# Fitting a minibinder to D-aminoacyl-tRNA deacylase

How do you grip a surface where greasy side chains sit among charged ones? This site on a D-aminoacyl-tRNA deacylase from the Bacteroidota/Chlorobiota group mixes leucine, isoleucine and proline with many acidic residues. Covering the former sheds water favorably, but burying a charge without a partner is costly.

The target sequence: MRAVVQRVSGANVKIKGNINGEIGKGIVVFVAVSITDNSEIMKWFCNKLVNLRIFPDDKGKMNKSVLDIDGEILLISNFTLYGDVRKGFRPSFIKSAPQEISQPLYESMVLHLEENYPIHIASGEFGAMMDIELVNDGPVTIIIEKENESS

The starting binder, 72 residues long: RKRLDSEEDREEAKQYLQYALMALRLAREASEELYKKADFSNKKRVKRLLKIIIFLLEAAIKYLKKFLEFFQ

Modelled complex:
């Protein structure tokens, strides 16, 4: 699983000009499901995201999580995070799970966040063309990757 | 009509089986979540988990049917 996390002062997702999800201060998370993912990897990501210390404390140090600041999460499914351009200019997406598998795991991730953490979760629509507006507050951008390679 | 006499066809068949296995594992995991938290009074939660499970089972059937095409 791969995620790109952006600290935001606000964000929304629009589908055909209509707001499908909106947050204030918090994080926007772009997430891609790999063919090796399972619920353990998904749960690890959820815990990592809500506890990631990227918000300033009263001394200006990044010591607070989105939970600590009562912030919000906008979770966007984005398989193109597995885009590989090492060979040629056309991206390859070989490591990305097919839609019929990645969609329910993404929906499970939304549900897990809603059930296990006291945080507002907004989401996009899986497979839709989405316009995502955000103000990166910093900037602060964190790339997170974990693969299920228990060998 | 596909056949198992080329390396490319064997790799494709193996990939369909891999996708089916992943979908079945995830469906089992989601079913266990529903069973362990047997609070069926939360109808919204039950409905969302059931939709996830059914979608994964349909995906598994789809990929097994694609795999079966190599034996027809």
């Amino acid at each position: 699983m791969r995620a790109v996390v952006q600290r935001v002062s606000g964000a929304n997702v629009k589908i055909k000009g209509n707001i499908n999800g909106e947050i204030g201060k918090g994080i926007v998370v772009f997430v891609a499901v790999s063919i090796t993912d399972n619920s353990e990897i998904m749960k690890w990501f959820c815990n990592k995201l809500v506890n990631l210390r990227i918000f300033p404390d009263d001394k200006g140090k990044m010591n607070k999580s989105v939970l600590d600041i009562d912030g919000e999460i906008l979770l966007i499914s984005n398989f193109t995070l597995y885009g590989d351009v090492r060979k040629g200019f056309r991206p390859s997406f070989i490591k990305s799970a097919p839609q019929e598998i990645s969609q329910p795991l993404y929906e499970s991730m939304v549900l897990h966040l809603e059930e296990n953490y006291p945080i507002h979760i907004a989401s996009g629509e899986f497979g839709a063309m989405m316009d995502i507006e955000l103000v990166n507050d910093g900037p602060v951008t964190i790339i997170i990757e974990k693969e299920n390679e228990s060998s | 009509r596909k056949r198992l006499d080329s390396e490319e066809d064997r790799e494709e068949a193996k990939q369909y089986l891999q996708y089916a296995l992943m979908a079945l594992r995830l469906a089992r995991e989601a079913s266990e979540e529903l069973y362990k938290k047997a609070d069926f009074s939360n109808k919204k939660r039950v409905k969302r988990l059931l939709k996830i499970i059914i979608f994964l089972l349909e995906a598994a059937i789809k990929y097994l049917k694609k795999f079966l095409e190599f034996f027809q």

All structures and binding changes here are computed, and none is confirmed by measurement. Each candidate mutates the binder and is compared with the running best, initially the starting design.

## Helix 1 and the target's loops

Where does a candidate with arginine in place of Tyr19, and isoleucine in place of both Met22 and Tyr63, stand against the running best?

Prediction: far behind. The model cannot place it reliably. Originally, both tyrosines rest on target Pro98, while Met22 touches target Ile35, Asp37 and Ile101. Losing the rings may weaken this largely nonpolar patch, though no mutation can be singled out.

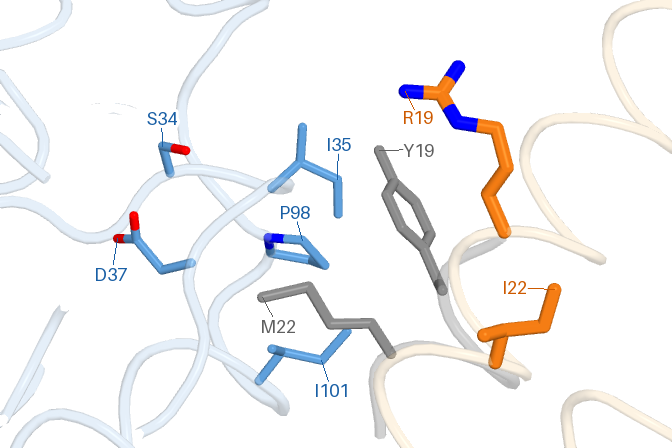
Ile22 and Arg19 overlaid on the earlier pose near target Ile35, Pro98 and Ile101, with old side chains gray, new ones orange and target residues blue. Dashes in these pictures mark polar contacts in a single prediction; the text goes by what most predictions agree on, which may be fewer bonds.

Is leucine in place of Met22, alanine in place of Leu26 and threonine in place of Glu29 better, worse or a tie?

Prediction: much worse, with no dependable pose. In the starting design, Leu26 lies against target Asn38, and Glu29 hydrogen-bonds to target Ser39, including its backbone. Shorter side chains plausibly fall short of these partners.

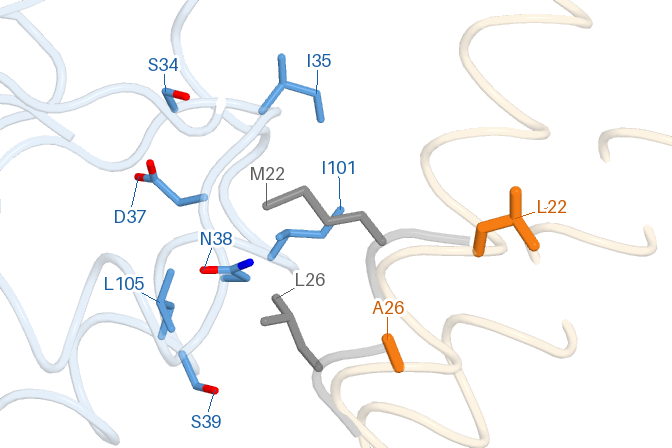
Leu22 and Ala26 overlaid on the earlier pose near target Ile35, Asp37 and Asn38.

Do glutamate in place of Gln18, valine in place of Tyr19 and methionine in place of Leu56 strengthen or weaken the complex?

Prediction: they weaken it greatly, leaving its geometry uncertain. Gln18 only grazes target Ile35, whereas Tyr19 covers target Pro98 and Ile101, and Leu56 meets target Pro104. Valine's short reach is one possible cause.

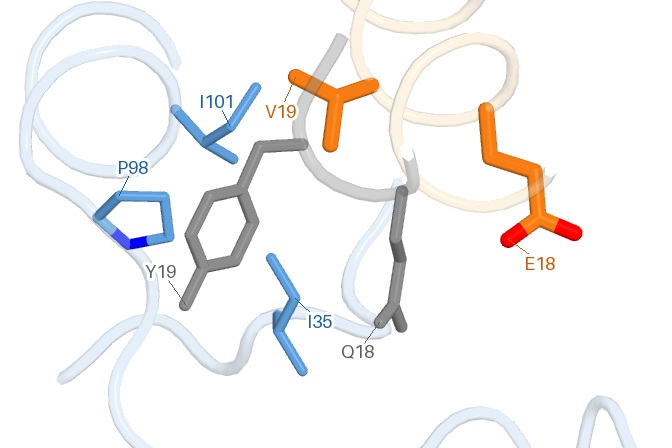
Val19 and Glu18 with target Ile35, Pro98 and Ile101.

Would arginine in place of Leu26, phenylalanine in place of Glu29 and histidine in place of Arg48 improve, impair or maintain binding?

Prediction: they likely impair it severely, and no trustworthy pose emerges. Phenylalanine cannot reproduce Glu29's hydrogen bonds, and mostly neutral histidine is a poor substitute in Arg48's salt bridge to target Glu114. Either could contribute.

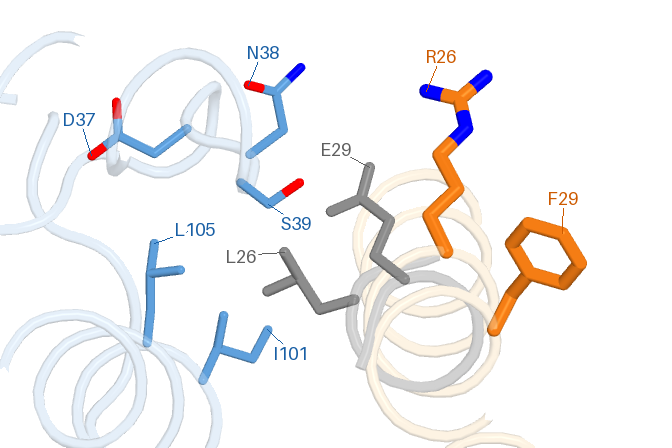
Arg26 and Phe29 overlaid on the earlier pose near target Asp37, Asn38 and Ser39.

Is binding preserved, improved or reduced with proline in place of Ala23?

Prediction: sharply reduced. Proline presses on target Ile101, which alanine only skims, but binder Glu29 stops packing against target Ser39 and binder Glu33 loses its salt bridge to target Lys43. Lacking a backbone NH, proline may distort the helix here and displace those residues.

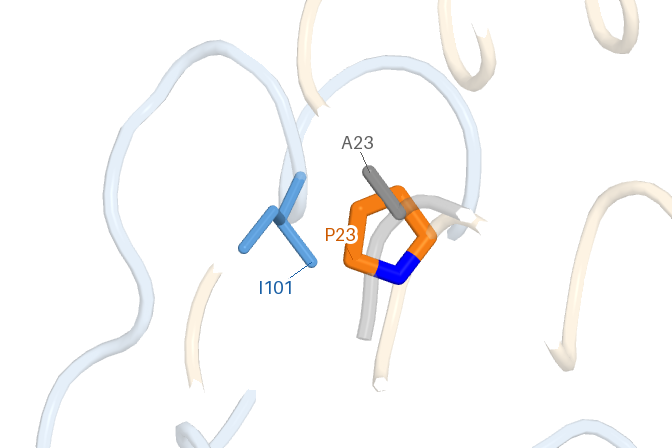
Pro23 beside target Ile101.

## Helix 2 and the loop before it

Where do methionine in place of Lys37, glutamine in place of Arg48 and serine in place of Leu56 leave the binder?

Prediction: well behind the running best. Gln48 still touches target Leu111 but loses the salt bridge to Glu114. Ser56 hardly reaches target Pro104, and Met37 gives up a faint contact with target Glu115. Helix 1's contacts also rearrange, suggesting that the binder shifts.

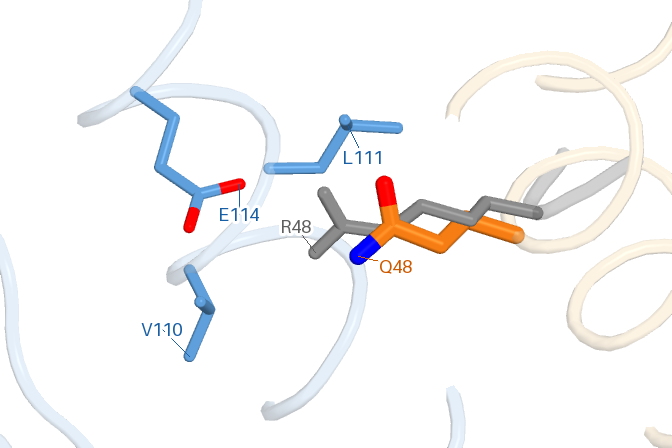
Gln48 with target Val110, Leu111 and Glu114.

Which tag fits threonine in place of Leu49, arginine in place of Phe55 and tryptophan in place of Tyr63: better, worse or tie?

Prediction: worse, by a wide margin. Arg55 trades packing on target Glu100, Gln103 and Pro104 for a salt bridge to Glu107. Thr49 nearly loses target Leu111, and Trp63 keeps target Pro98 but drops the hydrogen bond to Glu100. The new charge pair apparently cannot cover these losses.

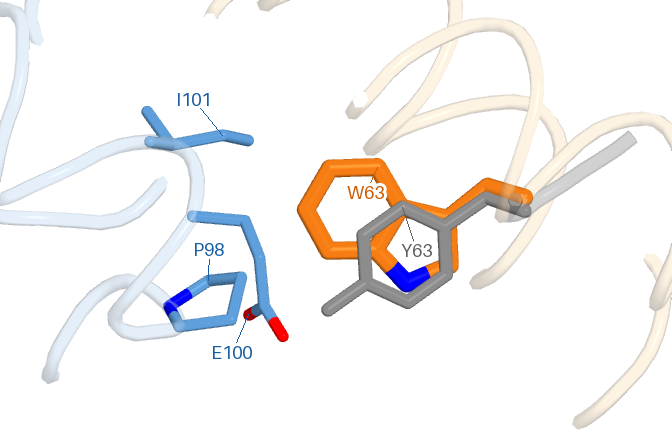
Trp63 with target Pro98, Glu100 and Ile101.

Does tyrosine in place of Arg45 strengthen or weaken the complex?

Prediction: it strengthens it. The salt bridge to target Glu115 disappears, but the ring lies against both that residue and target Leu111. Binder Asn42 gains a hydrogen bond to Glu115, and binder Ile52 picks up target Pro104 and Ser108. Covering nonpolar surface seems worth more here than the charge pair. This candidate becomes the running best.

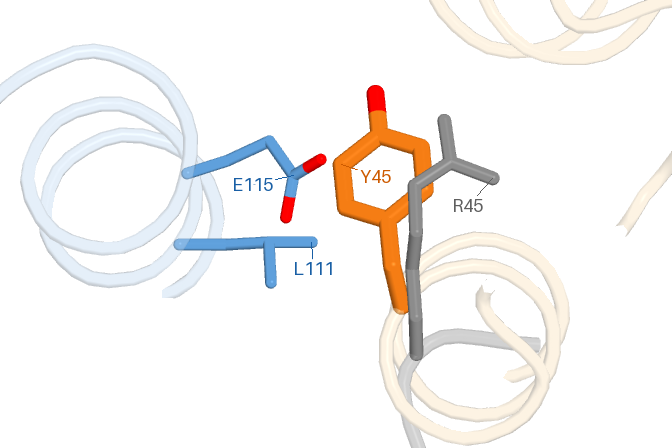
Tyr45 with target Leu111 and Glu115.

Are lysines in place of Arg25 and Leu26, with tyrosine in place of Phe55, likely to improve, impair or maintain binding?

Prediction: they likely impair it badly, and the binder's placement is unresolved. Arg25 only brushes target Asp37 and Asn38. The other mutations add polar groups where Leu26 meets target Asn38 and Phe55 meets target Glu100 and Pro104, which might be costly to bury.

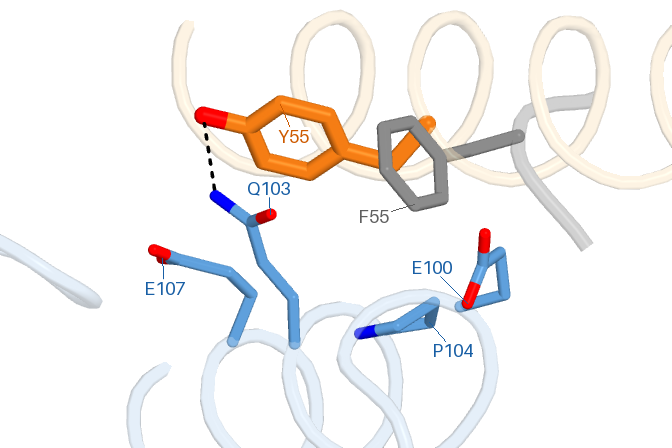
Tyr55 with target Glu100, Gln103, Pro104 and Glu107.

Does serine in place of Asn42 preserve, improve or reduce binding?

Prediction: roughly preserved. This loop position loses its hydrogen bond to target Glu115, while binder Phe55 regains contact with target Gln103. The bond probably contributes little, perhaps because water can replace it. The running best keeps Asn42.

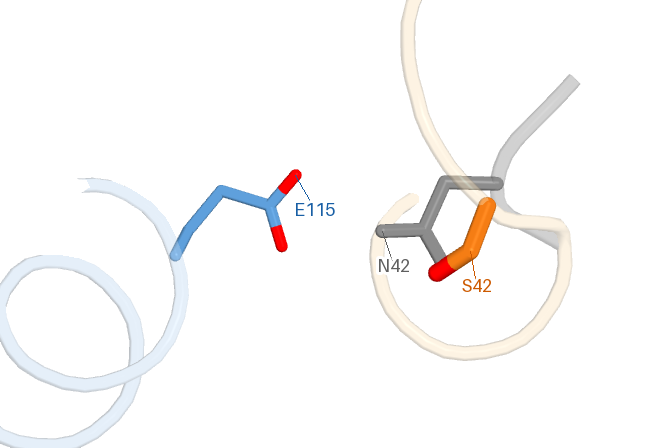
Ser42 and target Glu115.

## The polar rim and the central patch

How does a candidate with aspartate in place of Glu33, glutamate in place of Tyr35 and leucine in place of Lys62 compare with the running best?

Prediction: ahead. Asp33 retains the salt bridge to target Lys43, and binder position 35 has no lasting target contact either way. Leu62 keeps packing against target Glu100 without lysine's salt bridge, while binder Lys37 forms one with target Glu115. The credit cannot be divided, and all three mutations carry forward.

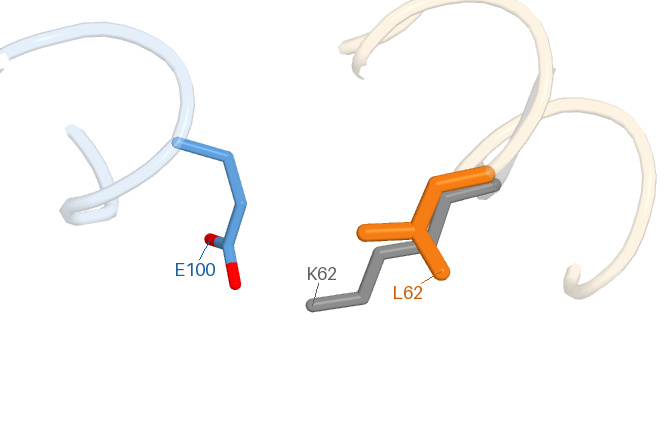
Leu62 beside target Glu100.

Is phenylalanine in place of Met22 better, worse or a tie?

Prediction: worse. The ring touches the same target residues, Ile35, Asp37 and Ile101, and binder Ala23 gains contact with Ile101, so the contacts do not explain the decline. Flexible methionine may simply fit more comfortably.

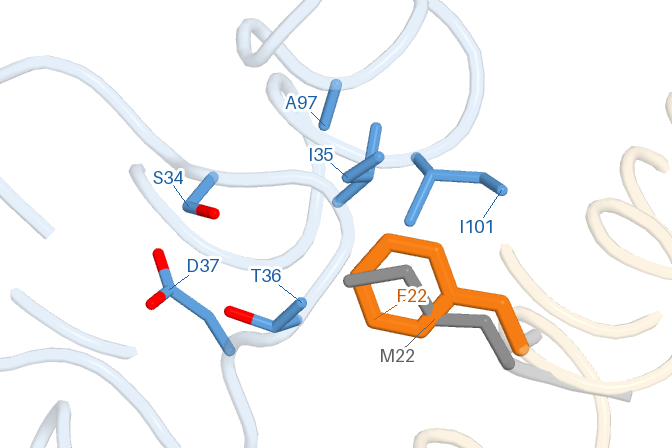
Phe22 with target Ile35, Asp37 and Ile101.

Does phenylalanine in place of Met22, together with arginine in place of Ile52, strengthen or weaken the complex?

Prediction: it weakens it drastically, leaving no credible pose. Phe22 alone costs less, which implicates Arg52. Isoleucine sits against target Pro104, Glu107 and Ser108, where a long, charged side chain may not fit despite the nearby acid.

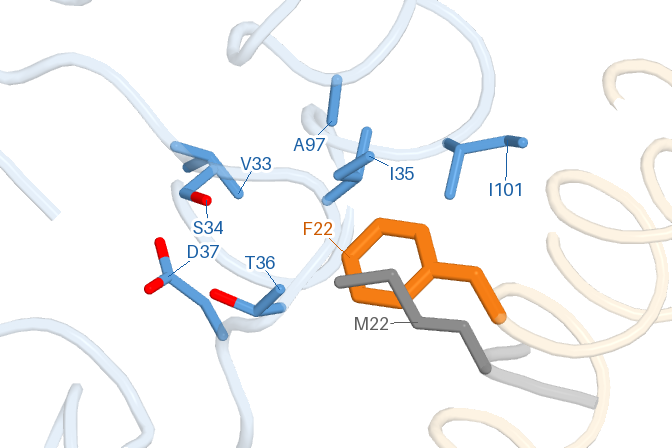
Phe22 in the double mutant, with target Ile35, Asp37 and Ile101.

Would methionine in place of Phe55 and phenylalanine in place of Leu56 improve, impair or maintain binding?

Prediction: they likely improve it. Met55 keeps target Gln103 and Pro104 but releases Glu100, while Phe56 extends across target Pro104 to Leu105. Binder Ala23 gains target Ile101, though binder Glu29 loses a hydrogen bond to target Ser39. Shifting the ring along the helix seems to cover the nonpolar patch better. Both mutations join the running best.

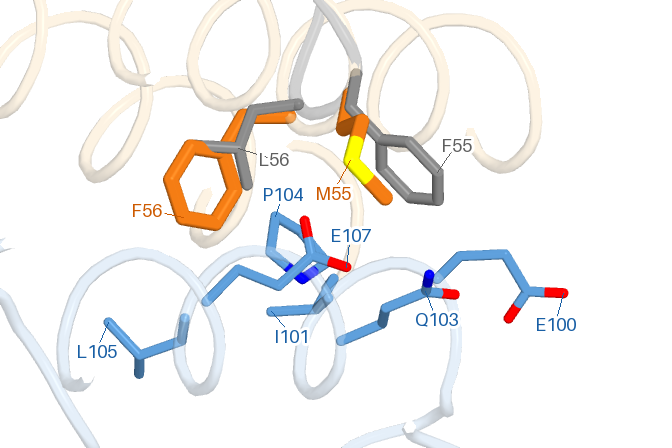
Met55 and Phe56 with target Gln103, Pro104 and Leu105.

Is binding preserved, improved or reduced with leucine in place of Lys37, tyrosine in place of Ile52 and threonine in place of Phe56?

Prediction: greatly reduced. Tyr52 reaches target Leu105 but leaves Glu107, Thr56 retains only target Pro104, and Leu37 loses what is now a marginal contact with target Glu115. Binder Leu49 and Met55 also slip off target Leu111 and Gln103, respectively, suggesting that helix 2 sits less snugly.

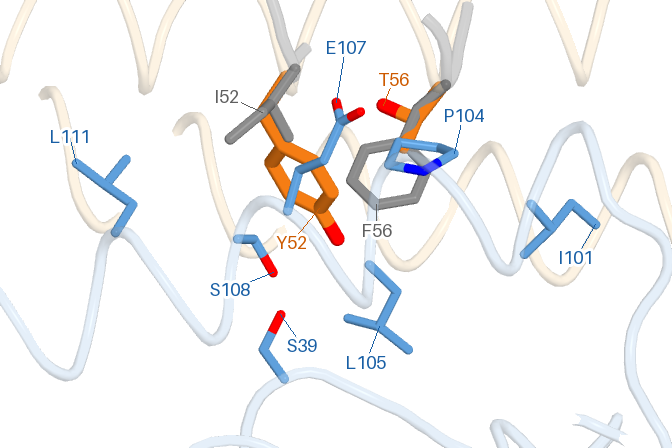
Tyr52 and Thr56 with target Pro104, Leu105 and Ser108.

## The flanks of both helices

Where do tyrosine in place of Leu26 and leucine in place of Arg48 put the binder relative to the running best?

Prediction: far behind. Tyr26 hydrogen-bonds to the backbone of target Asp37 and Asn38 and spreads onto Ser39, Ile101 and Leu105. Yet binder Glu29 loses its bond to the Ser39 backbone, and Leu48 keeps target Leu111 without the Glu114 salt bridge. That missing charge pair could outweigh the gains, or tyrosine could crowd the site.

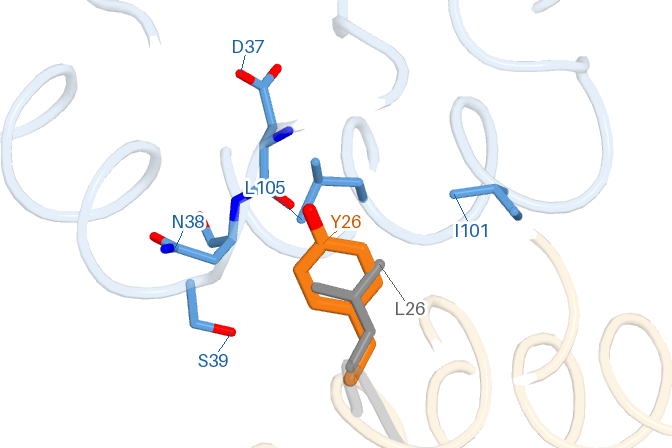
Tyr26 with target Asp37, Asn38, Ser39, Ile101 and Leu105.

Is leucine in place of Tyr19 with methionine in place of Ala59 better, worse or a tie?

Prediction: much worse. The positions keep their respective target partners, Pro98 and Glu100, but binder Ala23, Leu62 and Tyr63 let go of target Ile101, Glu100 and Pro98, respectively. Methionine may prop the interface open, or leucine may support it less well than tyrosine.

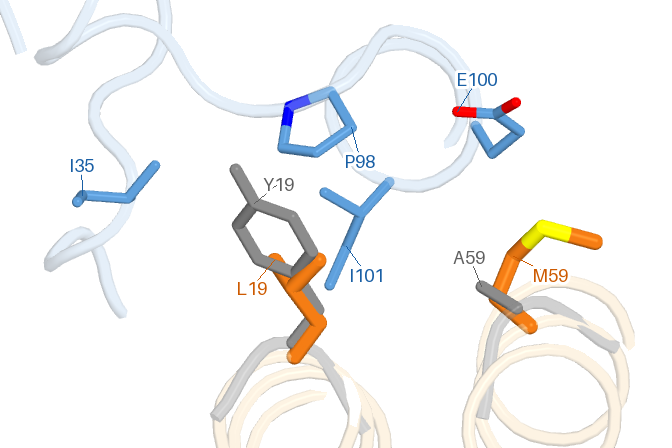
Leu19 and Met59 with target Pro98, Glu100 and Ile101.

Do proline in place of Met22 and isoleucine in place of Leu49 strengthen or weaken the complex?

Prediction: they weaken it. Pro22 loses target Asp37 and Ile101 and scarcely reaches Ile35, which binder Tyr19 now contacts. Ile49 keeps target Leu111, but binder Ile52 leaves target Pro104. Thinner packing is a plausible cause.

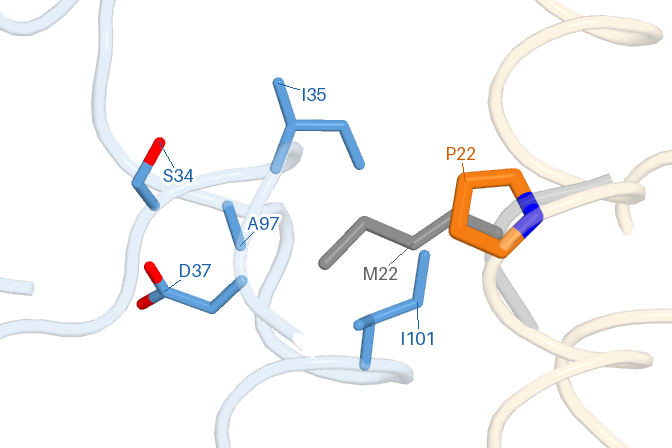
Pro22 with target Ile35, Asp37 and Ile101.

## What this target wants

The best design overall carries Asp33, Glu35, Tyr45, Met55, Phe56 and Leu62. It has a confidently modelled interface and is predicted to bind far better than the starting design.

Its sequence: RKRLDSEEDREEAKQYLQYALMALRLAREASEDLEKKADFSNKKYVKRLLKIIIMFLEAAILYLKKFLEFFQ

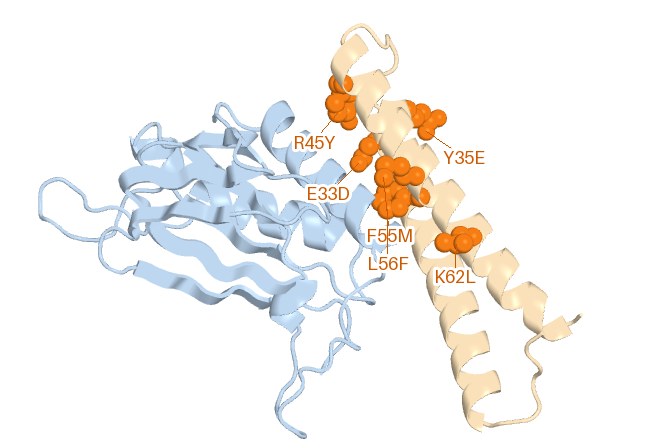
The final complex, with the target pale blue, the binder pale orange and side chains that differ from the start as orange spheres.

The predictions favor nonpolar coverage along the target helix running from Glu100 to Glu115. On binder helix 2, that means a tyrosine at 45 and an aliphatic residue at 49 over target Leu111, isoleucine at 52 against target Pro104 and Ser108, and methionine at 55 with phenylalanine at 56 around target Pro104 and Leu105. On helix 1, they favor flexible Met22 against target Ile35 and Ile101.

The preferred design also keeps binder Tyr19 and Tyr63 on target Pro98, Leu26 against target Asn38 and a small residue at 59. Its polar links include binder Glu29 to target Ser39, an acid at 33 to target Lys43, Arg48 to target Glu114 and Tyr63 to target Glu100. These positions change only alongside others, so their individual importance is less certain.

The predictions argue against proline at binder position 23, phenylalanine at 22, arginine at 52 and, more tentatively, small polar residues at 49 or 56. Nor do they reward pairing every acid on this target: binder positions 45 and 62 give up their salt bridges in candidates predicted to bind better.